A leucine, with an arginine and a lysine close by on the same helix, sits at the heart of this site on a DUF86 domain-containing protein from Bacteroidota. Facing it is a helical minibinder of 65 residues. Structures and binding effects alike are computed here, and however believable, none has been measured.

Target: MPPKEVLKYILDIESLIKELENVISLHAGDYTKFSSNFMAVRTVERDLEIIGEAVRKLKEIDPHLKISGYKQIIGLRNMIVHAYDSIDPTTLWRILLKDIPVLKEEIKEIKK

Starting binder: SPEAEQRRINADFQEEVARIRHRARREARGDDDFDRLYDRGFDEAMARLVRRERALAERVRRAAQ

Modelled complex:
């Protein structure tokens, strides 16, 4: 059973991942439908930003946690904060389909 | 229909990515090796998806003429 403060961030990340999975499902896994829906793109950007911050906090609390996909997600957060440009929807879609499933599996292992 | 075929293309891609991820975890000798194997496999699956989508789009375009 992980410490209370770690569990809080784990549950937050889990909830956000469920929301991201719903976005993928709502668009039937279709990039063109996703990328042309401004509200969906902004939702993903915000959710990934929050996930990135939560992962950063987890690594500060316990640097030994096995969270391997966080670098791409945290890097995205830094670009949002500093670049002022919206992120290319292809970059967001790649993170959703490639990195989020890895993070989901890692979070599940930590929660045990 | 084209819509149904696109849904099948998307589902096949997601299943392929899951298989690639599982294989990479089984075969990798550490985290850097997992990243390398998974990145490569994902890019190959994406290329296949794009080719299938292009073929479908071409068939739809021709059928509209």

The leucine is target L97, and its charged neighbors are R94 and K98. The binder's first helix runs from the target's G29 loop past L97 to E105, while its second lies along R94, K98 and V102. Every edit is to the binder, and each mutant is made from and compared with the current lead, initially the starting design.

What does R21E+F34Y do?

Prediction: affinity falls sharply. In the first helix, binder R21 lies against target P101, V102 and E105, forming a salt bridge with E105, while F34 in the second touches V102. The mutant cannot be placed reliably. Glutamate facing glutamate is a likely problem, though the tyrosine may contribute.

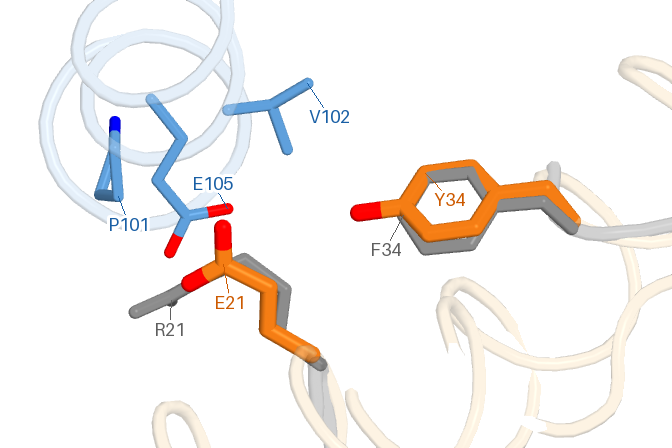
R21E+F34Y overlaid near target P101, V102 and E105, with old side chains gray, new ones orange and target residues blue. In every panel, a dashed line is a polar contact in that particular model; the discussion ignores those that don't recur across predictions.

How does Q6A+Q14E fare?

Prediction: affinity drops steeply, and no dependable binding arrangement emerges. Both first-helix glutamines only graze the target, Q6 at D30 and Q14 at I24 and G29. Such light contacts hardly explain the loss, although a charge beside nonpolar I24 could be costly.

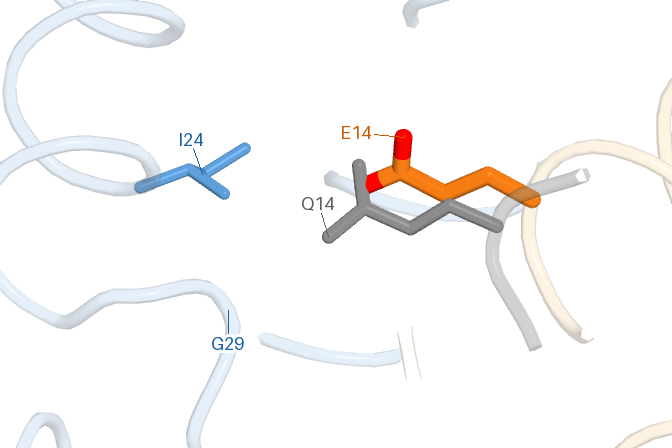
Q14E beside target I24 and G29.

And N10Q+F42E?

Prediction: there is a large fall in affinity, with the binder's position uncertain. Binder N10 rests on target G29, and F42, in the second helix, covers L97 and the stems of R94 and K98. Glutamate might suit the charged tips, but probably cannot replace the ring's nonpolar packing. N10Q's share is unknown.

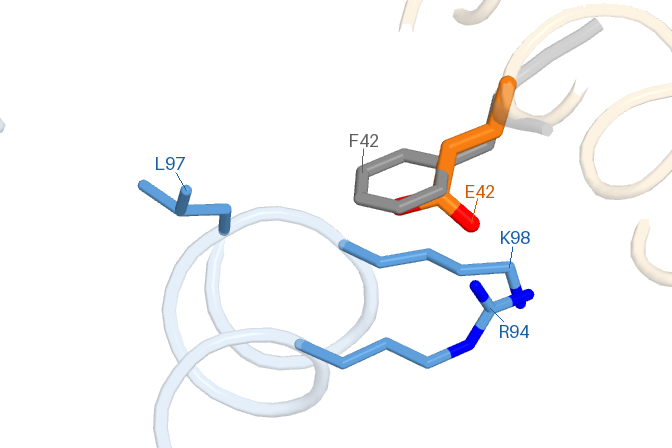
F42E overlaid near target R94, L97 and K98.

What follows from R25K alone?

Prediction: affinity falls a long way. Arginine and lysine at this first-helix position both form a salt bridge with target E105, so the contacts do not account for it. Arginine's broader hydrogen-bonding group may matter beyond its charge.

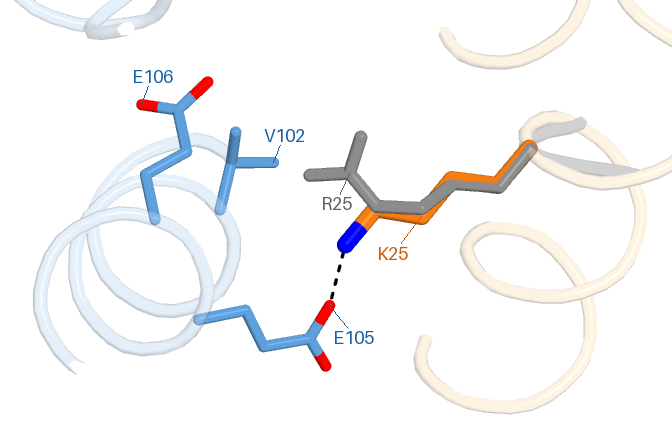
R25K near target V102, E105 and E106.

Where does Q14M+L56F lead?

Prediction: affinity rises, and this mutant becomes the current lead. Where binder Q14 skimmed target I24 and G29, methionine settles against L97, a natural partner for a flexible nonpolar chain. Binder Q6 now presses on D30, and R7 meets A28 and hydrogen-bonds to the S25 backbone. Position 56, in the second helix, has no lasting target contact either way, so methionine is the likelier cause, though it is not isolated.

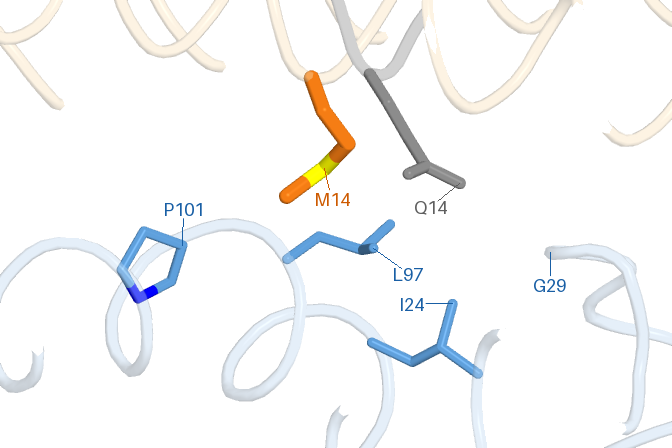
Q14M among target I24, G29, L97 and P101.

What becomes of R21Y+E53R?

Prediction: affinity is far lower. The binder docks differently, with Y21 against target K8, L11 and D12 and hydrogen-bonded to D12, where R21 had held V102 and E105. In the second helix, position 53 loses its faint touch on G29. Tyrosine cannot make the E105 salt bridge, which may explain the move.

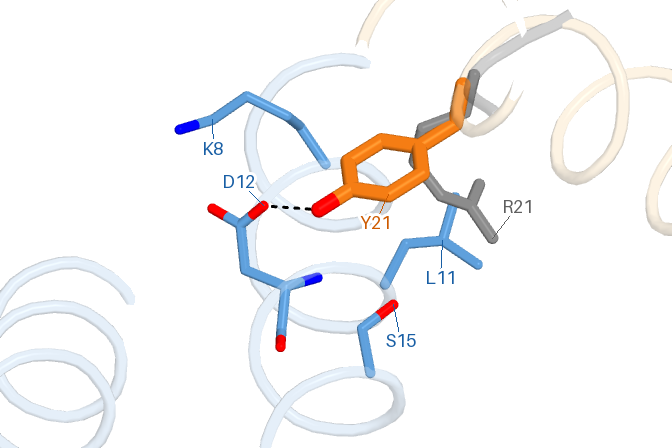
R21Y in superimposed designs, with target K8, L11, D12 and S15.

How about R7K+Y38R?

Prediction: affinity plunges, leaving no trustworthy model of the complex. The edits replace binder R7, which grips target S25 and A28, and second-helix Y38, which lies over K98 and V102 and hydrogen-bonds to the K98 backbone. Trading that ring for a positive charge beside a lysine looks unfavorable, but either edit could be responsible.

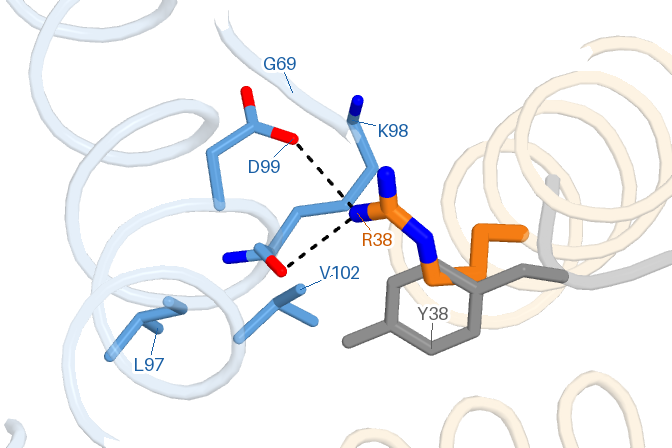
Y38R near target G69, L97, K98, D99 and V102.

What happens with R25K+D39E?

Prediction: affinity falls heavily. Binder K25 still pairs with target E105. In the second helix, D39 had a salt bridge with K98, whereas the longer glutamate touches K98 but pairs with R94. The binder shifts, and R7 loses its bond to the S25 backbone. R25K was costly alone, so D39E need not be at fault.

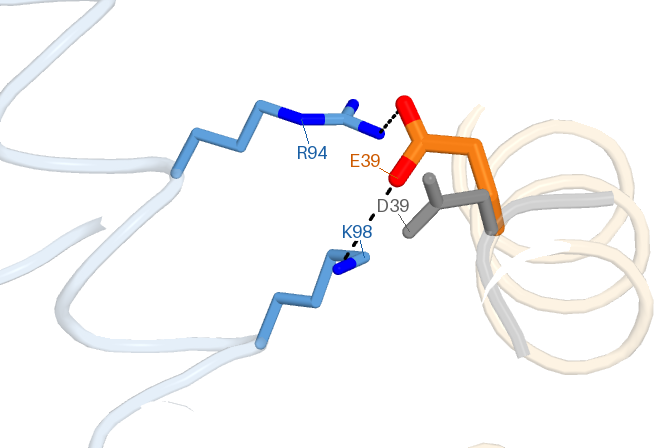
D39E beside target R94 and K98.

And if the pair is R21Y+D39E?

Prediction: a steep fall in affinity results, and the binder's placement is unresolved. The mutant alters the binder residues that form salt bridges with target E105 and K98. Losing R21 is a plausible cause, though neither edit is isolated.

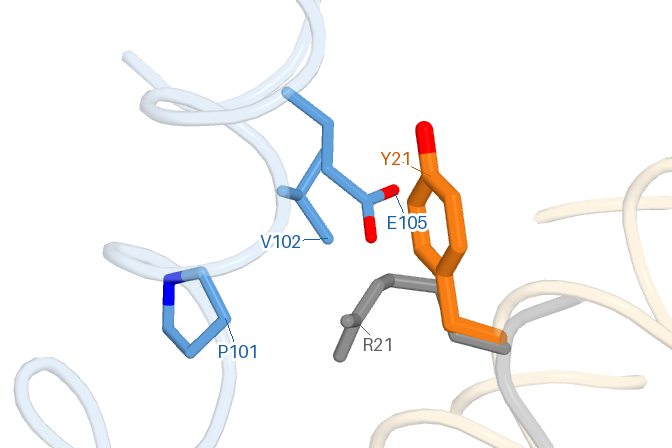
R21Y overlaid near target P101, V102 and E105.

What does N10F bring?

Prediction: affinity rises, making this the current lead. Binder N10 reached only target G29, while phenylalanine spans I24, G29 and L97. The ring probably buries nonpolar surface that the small amide left uncovered. Farther off, binder D35 gains a salt bridge with target K71.

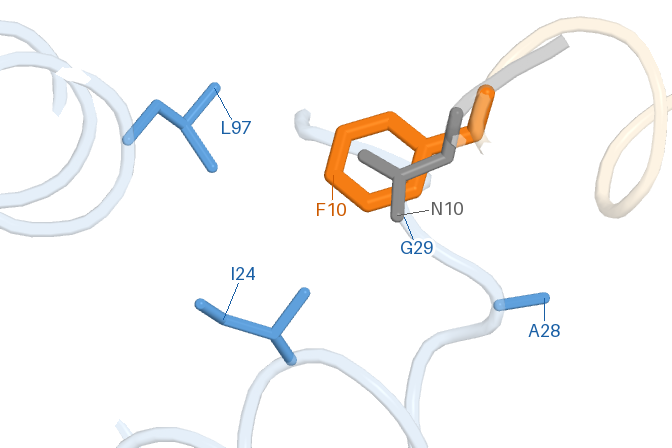
N10F among target I24, A28, G29 and L97.

How does F13Y+D35L compare?

Prediction: affinity declines sharply. First-helix position 13 stays against target L97, but binder M14 loses its hold there. In the second helix, L35 gives up the K71 salt bridge and touches S68, as does binder F34. Binder R25 gains a salt bridge with E106 but also nears positively charged K66. An added hydroxyl may disturb the packing around L97, though the edits cannot be separated.

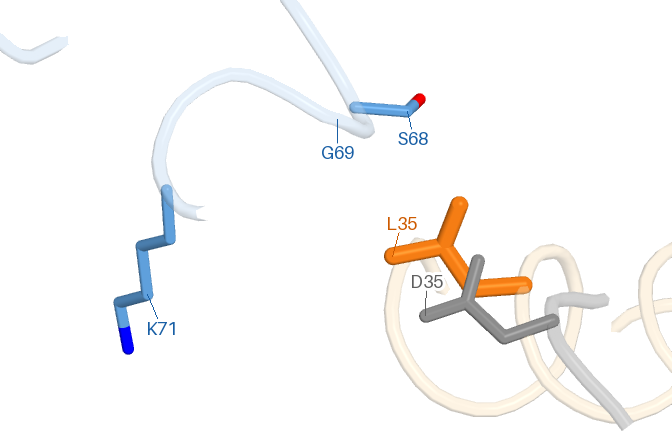
D35L near target S68, G69 and K71.

What comes of H22E+D43Y?

Prediction: affinity falls greatly, and the binder finds no reliable position. First-helix H22 hydrogen-bonds to target E105, and second-helix D43 forms a salt bridge with R94. Glutamate may be repelled by E105, and tyrosine may be too bulky beside R94.

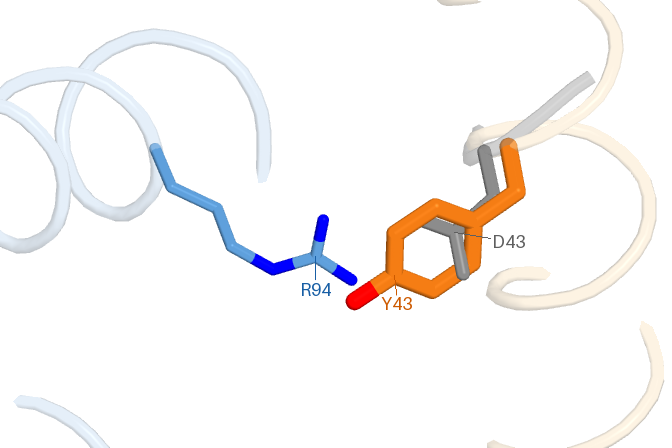
D43Y overlaid near target R94.

What is the effect of E53L?

Prediction: affinity ends up much lower. Binder E53 only brushes target G29, and leucine makes no lasting contact. Yet binder M14 leaves L97 and D35 parts from K71. The effect seems indirect, perhaps through how the binder's helices sit together.

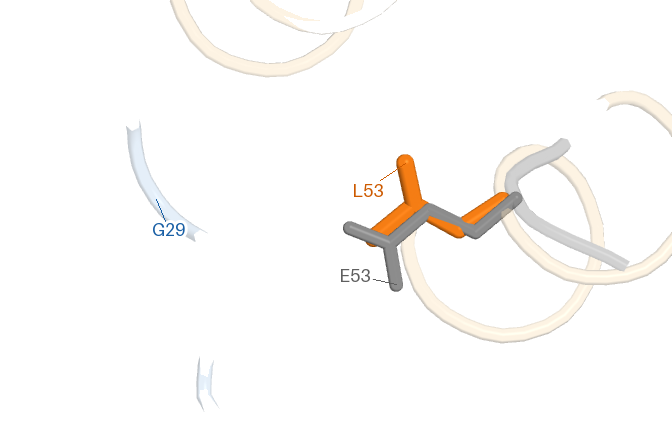
E53L near target G29.

What does R21Y+E53R do with F10 present?

Prediction: affinity again falls steeply. Binder Y21 lies against target K8, L11 and D12 in a different docking, hydrogen-bonded to D12, and R53 has no stable target partner. F10 apparently cannot make up for these edits, which cost the E105 salt bridge at position 21.

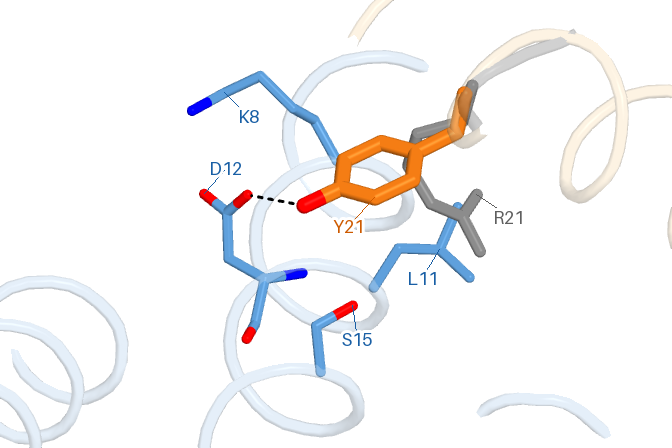
R21Y in superimposed designs, near target K8, L11, D12 and S15.

Where does E3L+F42W come out?

Prediction: affinity falls. Early in the first helix, position 3 loses a glancing contact with target A28. Tryptophan covers R94, L97 and K98 as phenylalanine did, but binder F13 loses L97 and D43 loses its R94 salt bridge. The larger ring may crowd its neighbors, although E3L could contribute.

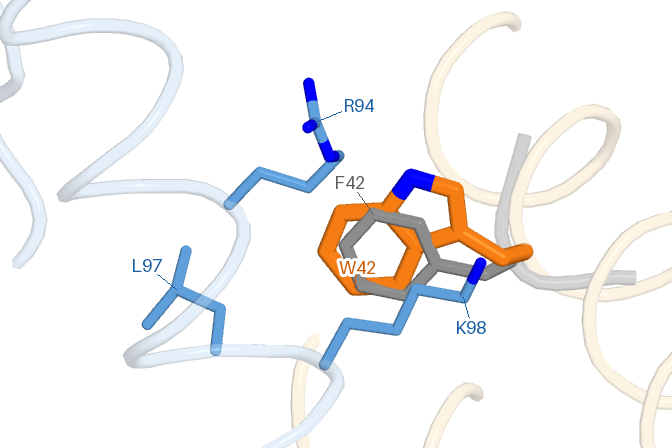
F42W beside target R94, L97 and K98.

And Q6S?

Prediction: affinity goes down. Binder Q6 leans on target D30, whereas serine has no consistent contact. It is probably too short to reach the loop.

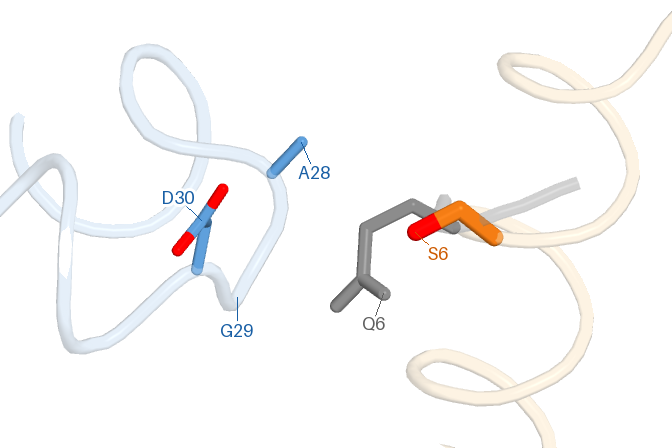
Q6S near target A28, G29 and D30.

What results from D39S+D43N?

Prediction: affinity rises, and this mutant takes over as the current lead. Binder S39 hydrogen-bonds to target K98 and N43 to R94, each replacing a salt bridge, and D35's bridge to K71 also disappears. Neutral polar groups may satisfy these partners while costing less to strip of water. Neither edit can be credited alone.

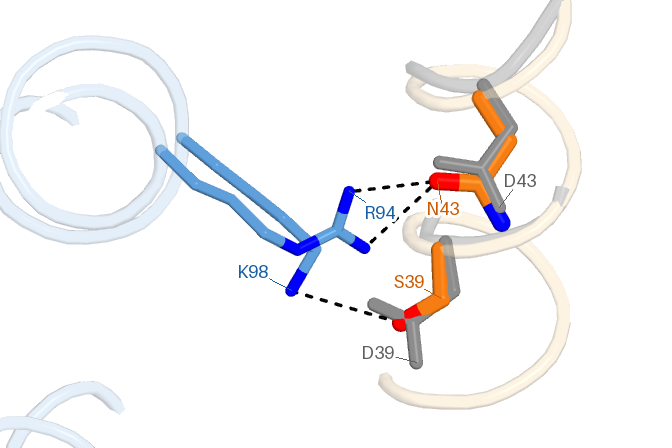
D39S+D43N beside target R94 and K98.

The best design overall carries N10F+Q14M+D39S+D43N+L56F. Its predicted affinity is far above that of the start, and its interface is modelled with confidence.

Final binder: SPEAEQRRIFADFMEEVARIRHRARREARGDDDFDRLYSRGFNEAMARLVRRERAFAERVRRAAQ

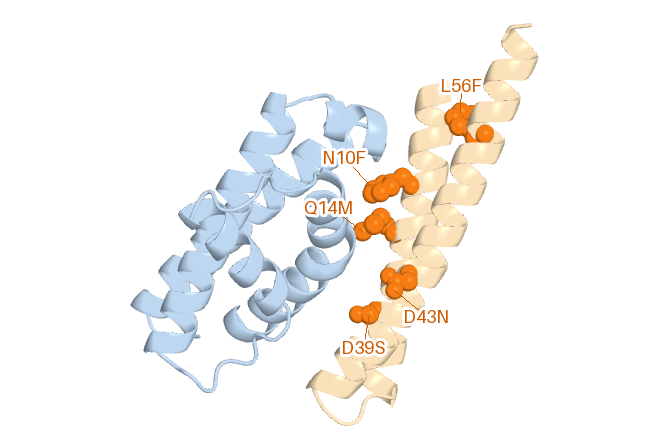
The final complex, target pale blue and binder pale orange, with side chains that differ from the start as orange spheres.

For this target, the predictions favor a nonpolar cluster around L97, made of binder F10, F13, M14 and F42, with Y38 covering target K98 and V102. At target E105 they favor binder arginines at 21 and 25, alongside H22. Long polar side chains, binder Q6 and R7, suit the target's S25 to D30 stretch, and neutral hydrogen-bonding S39 and N43, as a pair, suit K98 and R94.

The single edits argue against lysine at binder position 25, serine at 6 and leucine at 53, even though that position lies at the fringe. The paired edits suggest, less firmly, avoiding acids facing target E105, charges within the nonpolar cluster or at binder position 38, and larger rings at 13 and 42.